Mutating a minibinder against Thiolapillus TnpV

The target was the TnpV protein from Thiolapillus sp., possibly a single domain of it: MNQMNLVQATMKNPSIKILPTPKTAVTGRYGKVILEHLKTNQVKRYRKMQKNGTLQKYLAEQEQRAREQIADLMPKLFDSLILDAQVMGKDTLNYELRHRLMNTAHKEAEMTILGDMAPGGLSRL

The starting design was a 73-residue minibinder: MKKTKAQKKVDAIIKLRRALVEAAKEYAKKEDGDKGISKRKIESFFDFLIDNGTTSLFKTEEEIFKFVKENIK

Here is the predicted structure of the unmutated complex.
Amino acid sequence: MNQMNLVQATMKNPSIKILPTPKTAVTGRYGKVILEHLKTNQVKRYRKMQKNGTLQKYLAEQEQRAREQIADLMPKLFDSLILDAQVMGKDTLNYELRHRLMNTAHKEAEMTILGDMAPGGLSRL
Amino acid sequence: MKKTKAQKKVDAIIKLRRALVEAAKEYAKKEDGDKGISKRKIESFFDFLIDNGTTSLFKTEEEIFKFVKENIK
Repeated sequence: MNQMNLVQATMKNPSIKILPTPKTAVTGRYGKVILEHLKTNQVKRYRKMQKNGTLQKYLAEQEQRAREQIADLMPKLFDSLILDAQVMGKDTLNYELRHRLMNTAHKEAEMTILGDMAPGGLSRL
Repeated sequence: MKKTKAQKKVDAIIKLRRALVEAAKEYAKKEDGDKGISKRKIESFFDFLIDNGTTSLFKTEEEIFKFVKENIK
């Protein structure tokens, strides 16, 4: 946190929490993973964005970008899982099986996208 | 025009999973002399795959077959 902002907030209203809740808790899990990647592997970039107040906006943008890219990968992954299930002899693709295949496709897409955007951060999913 | 890095990774995942599925079918045919056992083994292995995920760590047919042999029941 910027210490100047901390002092200013305390002087104006001593009862107010000085550190706002990180927007990553509001914007979702991908922003949280990307934040930890920044803090661990891109420290100078992290500190710069904290200082100039752009961190929250950046994390929100990366959260949305991750969601869009994951959604873009899902159809091909899901279709391939459906085909593999049929090849393996699952004659009836009931709702429970389709749901499991959808979850697997989603996890594969998440690992793919976050592997690019936050290398080393996938363990937090 | 060109595939992204992410699209190439997805293609590799799809290719690997298909190879595992085909290897499991071949292994089950070799190990199963009775009706229905081969189908049960194949279905169980597929359930194992979707529960545990696949990675792009396998590079050879020997590694794929070894994985199938060790995990198909």

Nothing was measured in a lab, so every structure and every effect described here was computed.

The binder lay against the target with two helices. On helix 1, Val10 and Ile14 rested near the target's Leu73, Leu77 and Ser80, and Arg17 reached its Asp84 and Glu108. On helix 2, Ile42, Phe46 and Ile50 covered the target's greasy Met88 and Leu101, bordered by salt bridges. Each mutation below was made in the binder and compared with the running best.

1. Gly53→His was predicted to be neutral. The loop glycine had no steady partner, while histidine lay against the target's Lys107 and hydrogen-bonded to it. Other contacts slipped, including binder Val21 on target Val87, perhaps offsetting the gain. The starting design stayed.

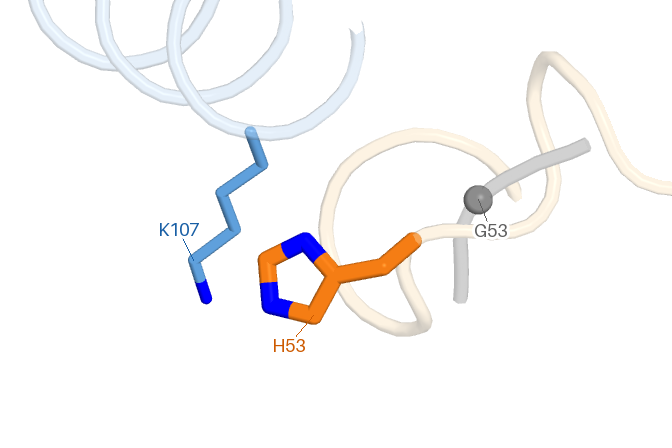
Gly53→His beside Lys107, with the old residue in gray, the new in orange and the target in blue. Throughout, dashed lines are the polar contacts of just the one model drawn; the text counts only contacts that most of the models share.

2. Arg18→Val was expected to reduce affinity, and was dropped. On helix 1, arginine had formed a salt bridge with the target's Asp84. Short, uncharged valine only grazed that residue, suggesting that the position needed reach and positive charge.

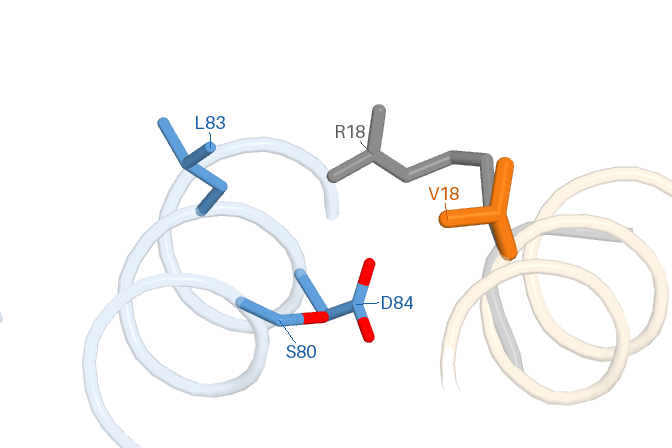
Arg18→Val with target Ser80, Leu83 and Asp84.

3. Ile42→Leu ranked higher and became the running best. Both side chains rested on the target's Met88, but now the binder's Glu43 made a backbone-to-backbone hydrogen bond with Met88, and its Arg18 reached target Leu83. Leucine branches farther from the backbone and suits helices well, which may have let helix 2 settle more snugly.

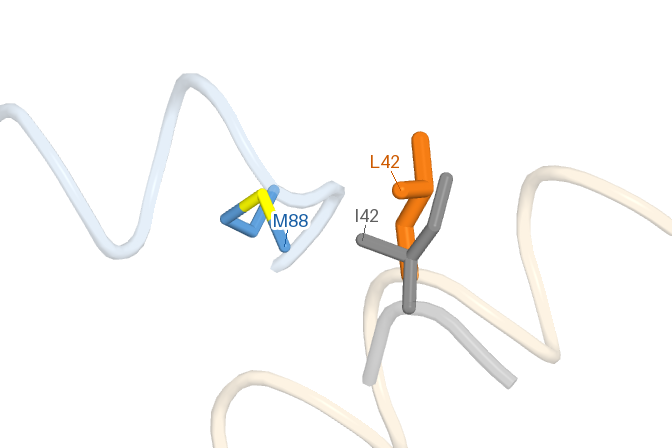
Ile42→Leu against target Met88.

4. Lys5→Arg left predicted affinity about the same and was not kept. Early in helix 1, lysine lay against the target's Asp116, and arginine added a salt bridge there. Both are long and positive, so they probably served much the same purpose.

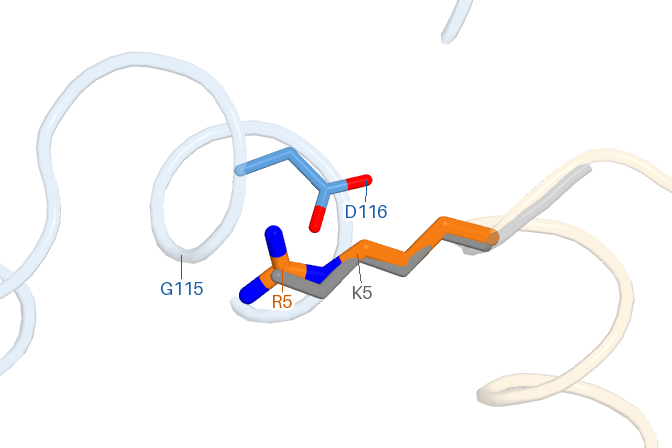
Lys5→Arg near target Gly115 and Asp116.

5. Lys9→Arg, Ala24→Ser and Glu43→Asp together gave a design expected to be a weaker binder, which was discarded. On helix 1, Arg9 kept the target's Thr112 but lost the salt bridge to Asp116, and Ser24, like alanine, only brushed Met88. On helix 2, the shorter Asp43 paired with the target's Lys90 but gave up the backbone bond to Met88 and the contact with Gly89. Either loss could have mattered.

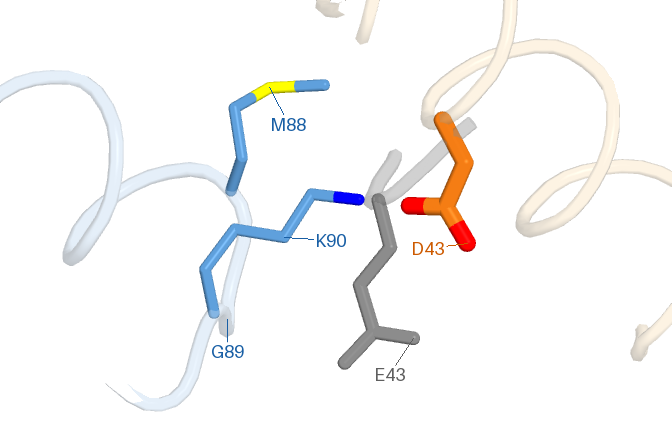
Glu43→Asp beside target Met88, Gly89 and Lys90.

6. Gly53→His, now on the Leu42 background, again ranked about level and was left out. Histidine met the target's Lys107 as before, and the binder's Thr55 and Ser56 gained contacts with target Glu108. Extra contacts around this loop apparently added little.

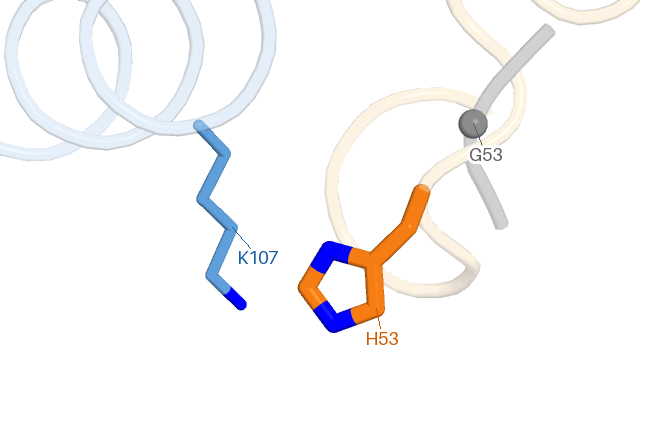
Gly53→His in the Leu42 design, with target Lys107.

7. Val10→Thr, Glu43→Leu and Phe46→Met were jointly predicted to be strongly deleterious and were rejected. The more polar Thr10 kept the target's Leu77 but lost Leu73, and Leu43 had no steady partner. Phe46 had nestled among the target's Asp84, Ala85, Met88, Lys90 and Leu101, whereas methionine touched only Met88. Losing the broad ring was a plausible cause, though it was not tested alone.

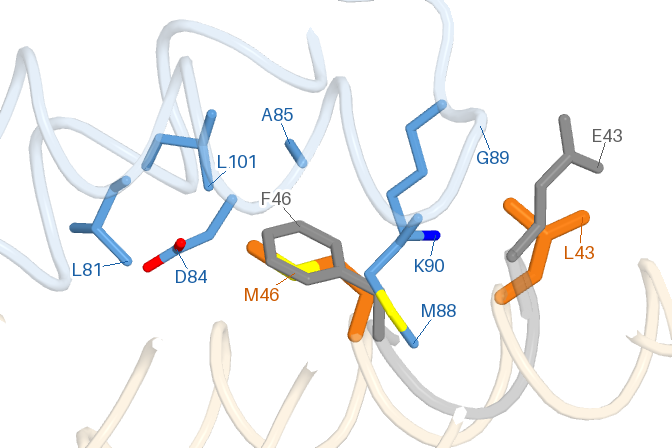
Phe46→Met and Glu43→Leu by the target's Asp84, Met88, Lys90 and Leu101.

8. Asp47→Gln ranked lower and was set aside. From helix 2, aspartate had formed salt bridges with the target's Lys90 and Arg100, while neutral glutamine scarcely reached Arg100. A negative charge seemed to suit the space between these basic residues.

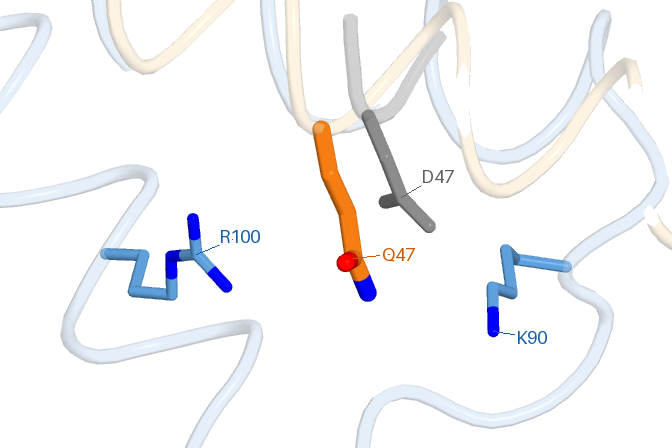
Asp47→Gln with target Lys90 and Arg100.

9. Leu42→Tyr was expected to weaken binding, so leucine stayed. Tyrosine still lay on the target's Met88, but binder Glu43 lost its backbone bond to that residue, and binder Lys39 its salt bridge to target Asp91. The bulkier ring may have nudged helix 2 away from this stretch.

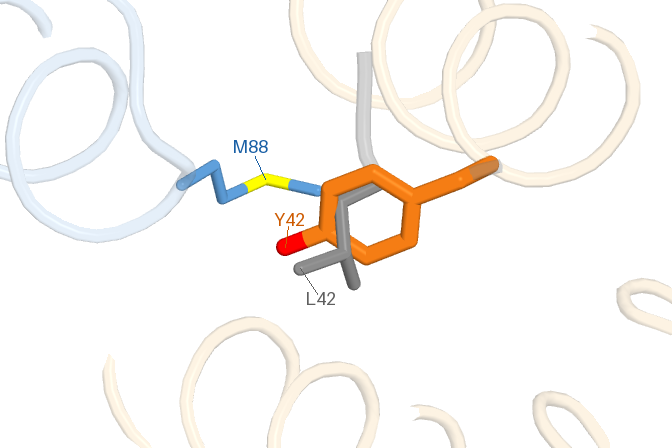
Leu42→Tyr at target Met88, with the old binder laid onto the new pose.

10. Arg17→Glu was expected to reduce affinity sharply and was not adopted. Arginine had hydrogen-bonded to the target's Ser80, rested on Leu81 and formed salt bridges with Asp84 and Glu108. Glutamate lost all of this and put a negative charge near those acids, probably turning attraction into repulsion.

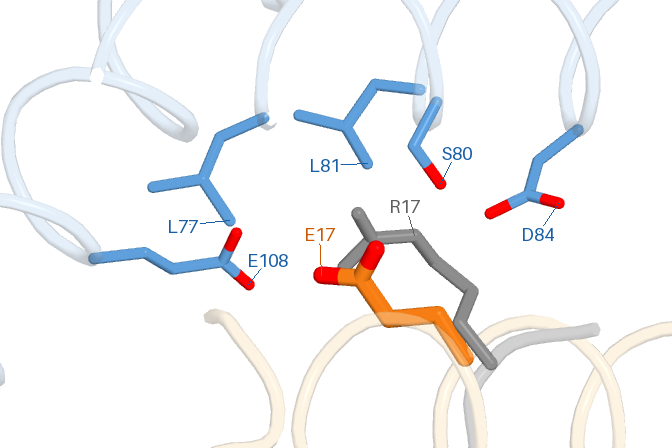
Arg17→Glu among target Leu77, Ser80, Leu81, Asp84 and Glu108.

11. Asp11→Ala, Ile50→Thr and Asn52→Gln ranked lower as a set and went no further. Ala11 could not keep helix 1's salt bridge to the target's Lys76. On helix 2, the smaller, more polar Thr50 lost isoleucine's packing on the target's Arg100 and Leu101, showing only a backbone hydrogen bond to Thr104. Gln52 just skimmed target Met111, where asparagine had no steady contact. The lost charge pair and lost packing may both have contributed.

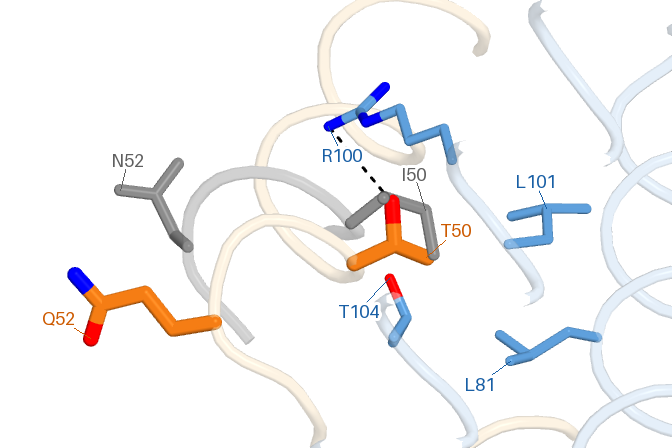
Ile50→Thr and Asn52→Gln near target Leu81, Arg100, Leu101 and Thr104.

12. Leu16→Ile was predicted to be neutral, leaving the running best unchanged. Neither side chain made steady contact with the target, so this mild swap in helix 1 had little to disturb.

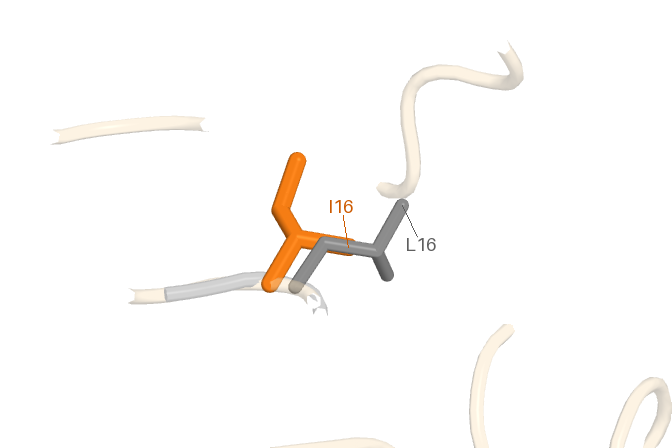
Leu16→Ile, with no target residue close enough to draw.

13. With Arg17→Met, Phe46→Trp and Ile50→Arg, the design ranked far lower and was discarded. It could not be placed reliably on the target, so its contacts were unknown. The mutations removed the charge facing the target's Asp84 and Glu108, enlarged the ring beside Met88, and put a positive charge where isoleucine had touched Arg100. Any of these might have unsettled the interface.

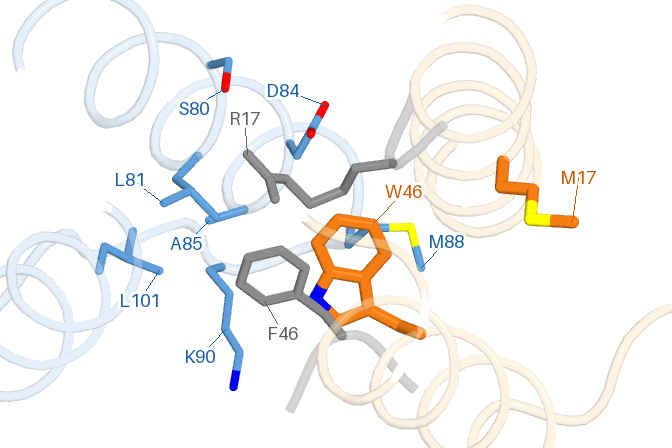
Phe46→Trp and Arg17→Met near target Ser80, Asp84, Met88 and Leu101, with the variant laid onto the earlier design's pose.

14. Glu31→Thr, Ser38→Arg and Glu43→Gln were together predicted to be beneficial, and all were carried into the new running best. Position 31 on helix 1 and position 38 on helix 2 had no steady target contact before or after. Gln43 kept glutamate's contacts with the target's Met88, Gly89 and Lys90, and added a hydrogen bond to the Gly89 backbone. Its amide can donate such a bond where a carboxylate cannot, making it the likeliest contributor, although the other mutations could have helped indirectly.

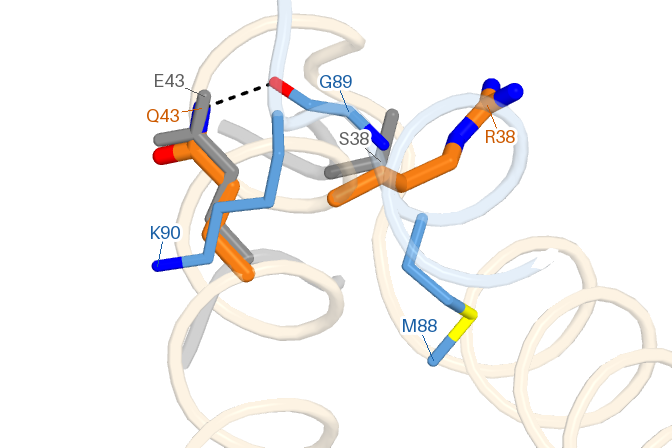
Glu43→Gln and Ser38→Arg near target Met88, Gly89 and Lys90.

15. Lys39→Arg ranked about the same, and lysine was retained. On helix 2, arginine preserved the salt bridge to the target's Asp91 and traded packing on Gly89 for a hydrogen bond to its backbone. Either positive side chain appeared adequate.

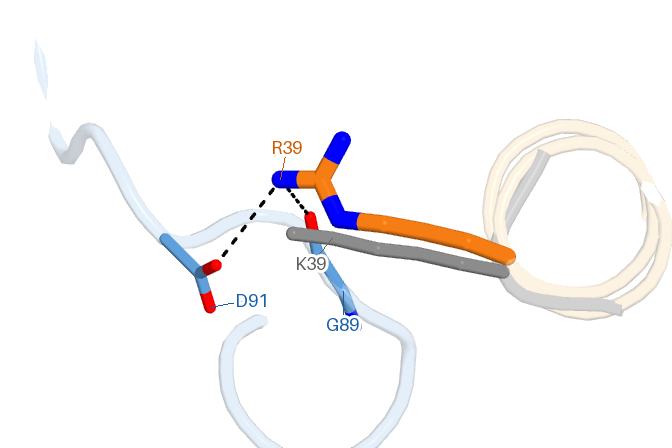
Lys39→Arg with target Gly89 and Asp91.

16. Gln7→Tyr, Gln43→Phe and Phe46→Trp produced a design expected to be a much weaker binder, and none was kept. On helix 1, Tyr7 engaged the target's Asp72 and Leu73, where glutamine had only brushed Leu73. Phe43 lay on target Met88 but lost the hydrogen bonds to Met88 and Gly89. Trp46 hydrogen-bonded to the target's Asp84 yet no longer touched Ala85, Lys90 or Leu101. The larger rings may have kept helix 2 from seating properly.

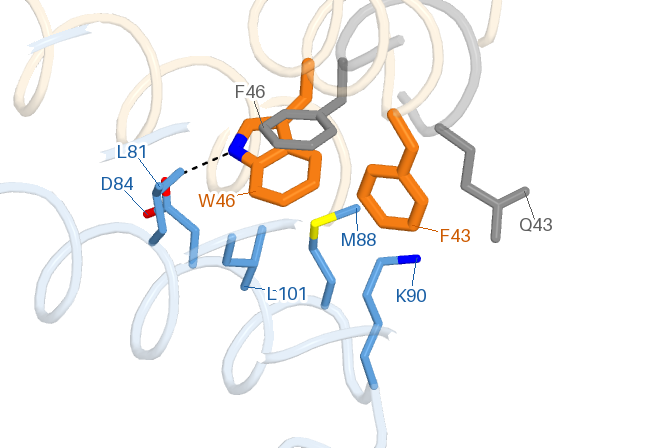
Phe46→Trp and Gln43→Phe by target Asp84, Met88, Lys90 and Leu101, with the old binder laid onto the new pose.

The best design overall was design 14, carrying Glu31→Thr, Ser38→Arg, Ile42→Leu and Glu43→Gln. It ranked far higher than the start and had a confidently predicted interface: MKKTKAQKKVDAIIKLRRALVEAAKEYAKKTDGDKGIRKRKLQSFFDFLIDNGTTSLFKTEEEIFKFVKENIK

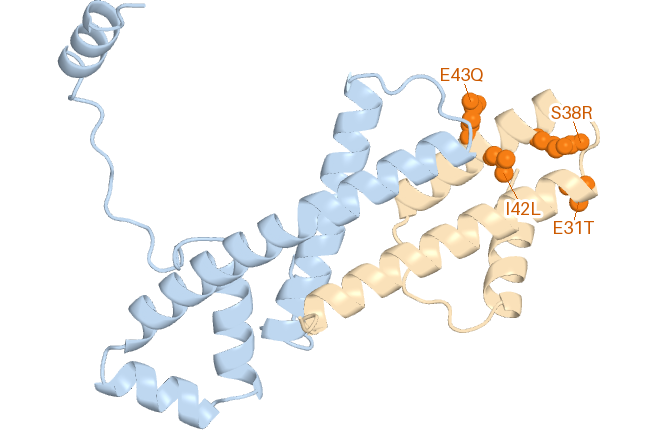
The final complex, with the target in pale blue, the binder in pale orange and the changed side chains as orange spheres.

For this target, the predictions favored a hydrophobic center bordered by matched charges. On helix 1, that meant Arg17 facing the target's Asp84 and Glu108, with Arg18 also reaching Asp84. On helix 2, it meant leucine at 42, over isoleucine or tyrosine, against the target's Met88, and an acid at 47 between its Lys90 and Arg100. With less certainty, since they changed only alongside other mutations, the predictions favored Phe46 and Ile50 over the target's Leu101 patch and Gln43 bonding to the backbone of its Gly89 loop. Lysine and arginine served about equally at 5 and 39.

The changes to avoid were reversing the charge at 17, removing it at 18 or 47, and crowding 42 with a ring. Every design that replaced Phe46 or made position 43 hydrophobic also ranked far lower, while added contacts at loop position 53 brought no predicted gain.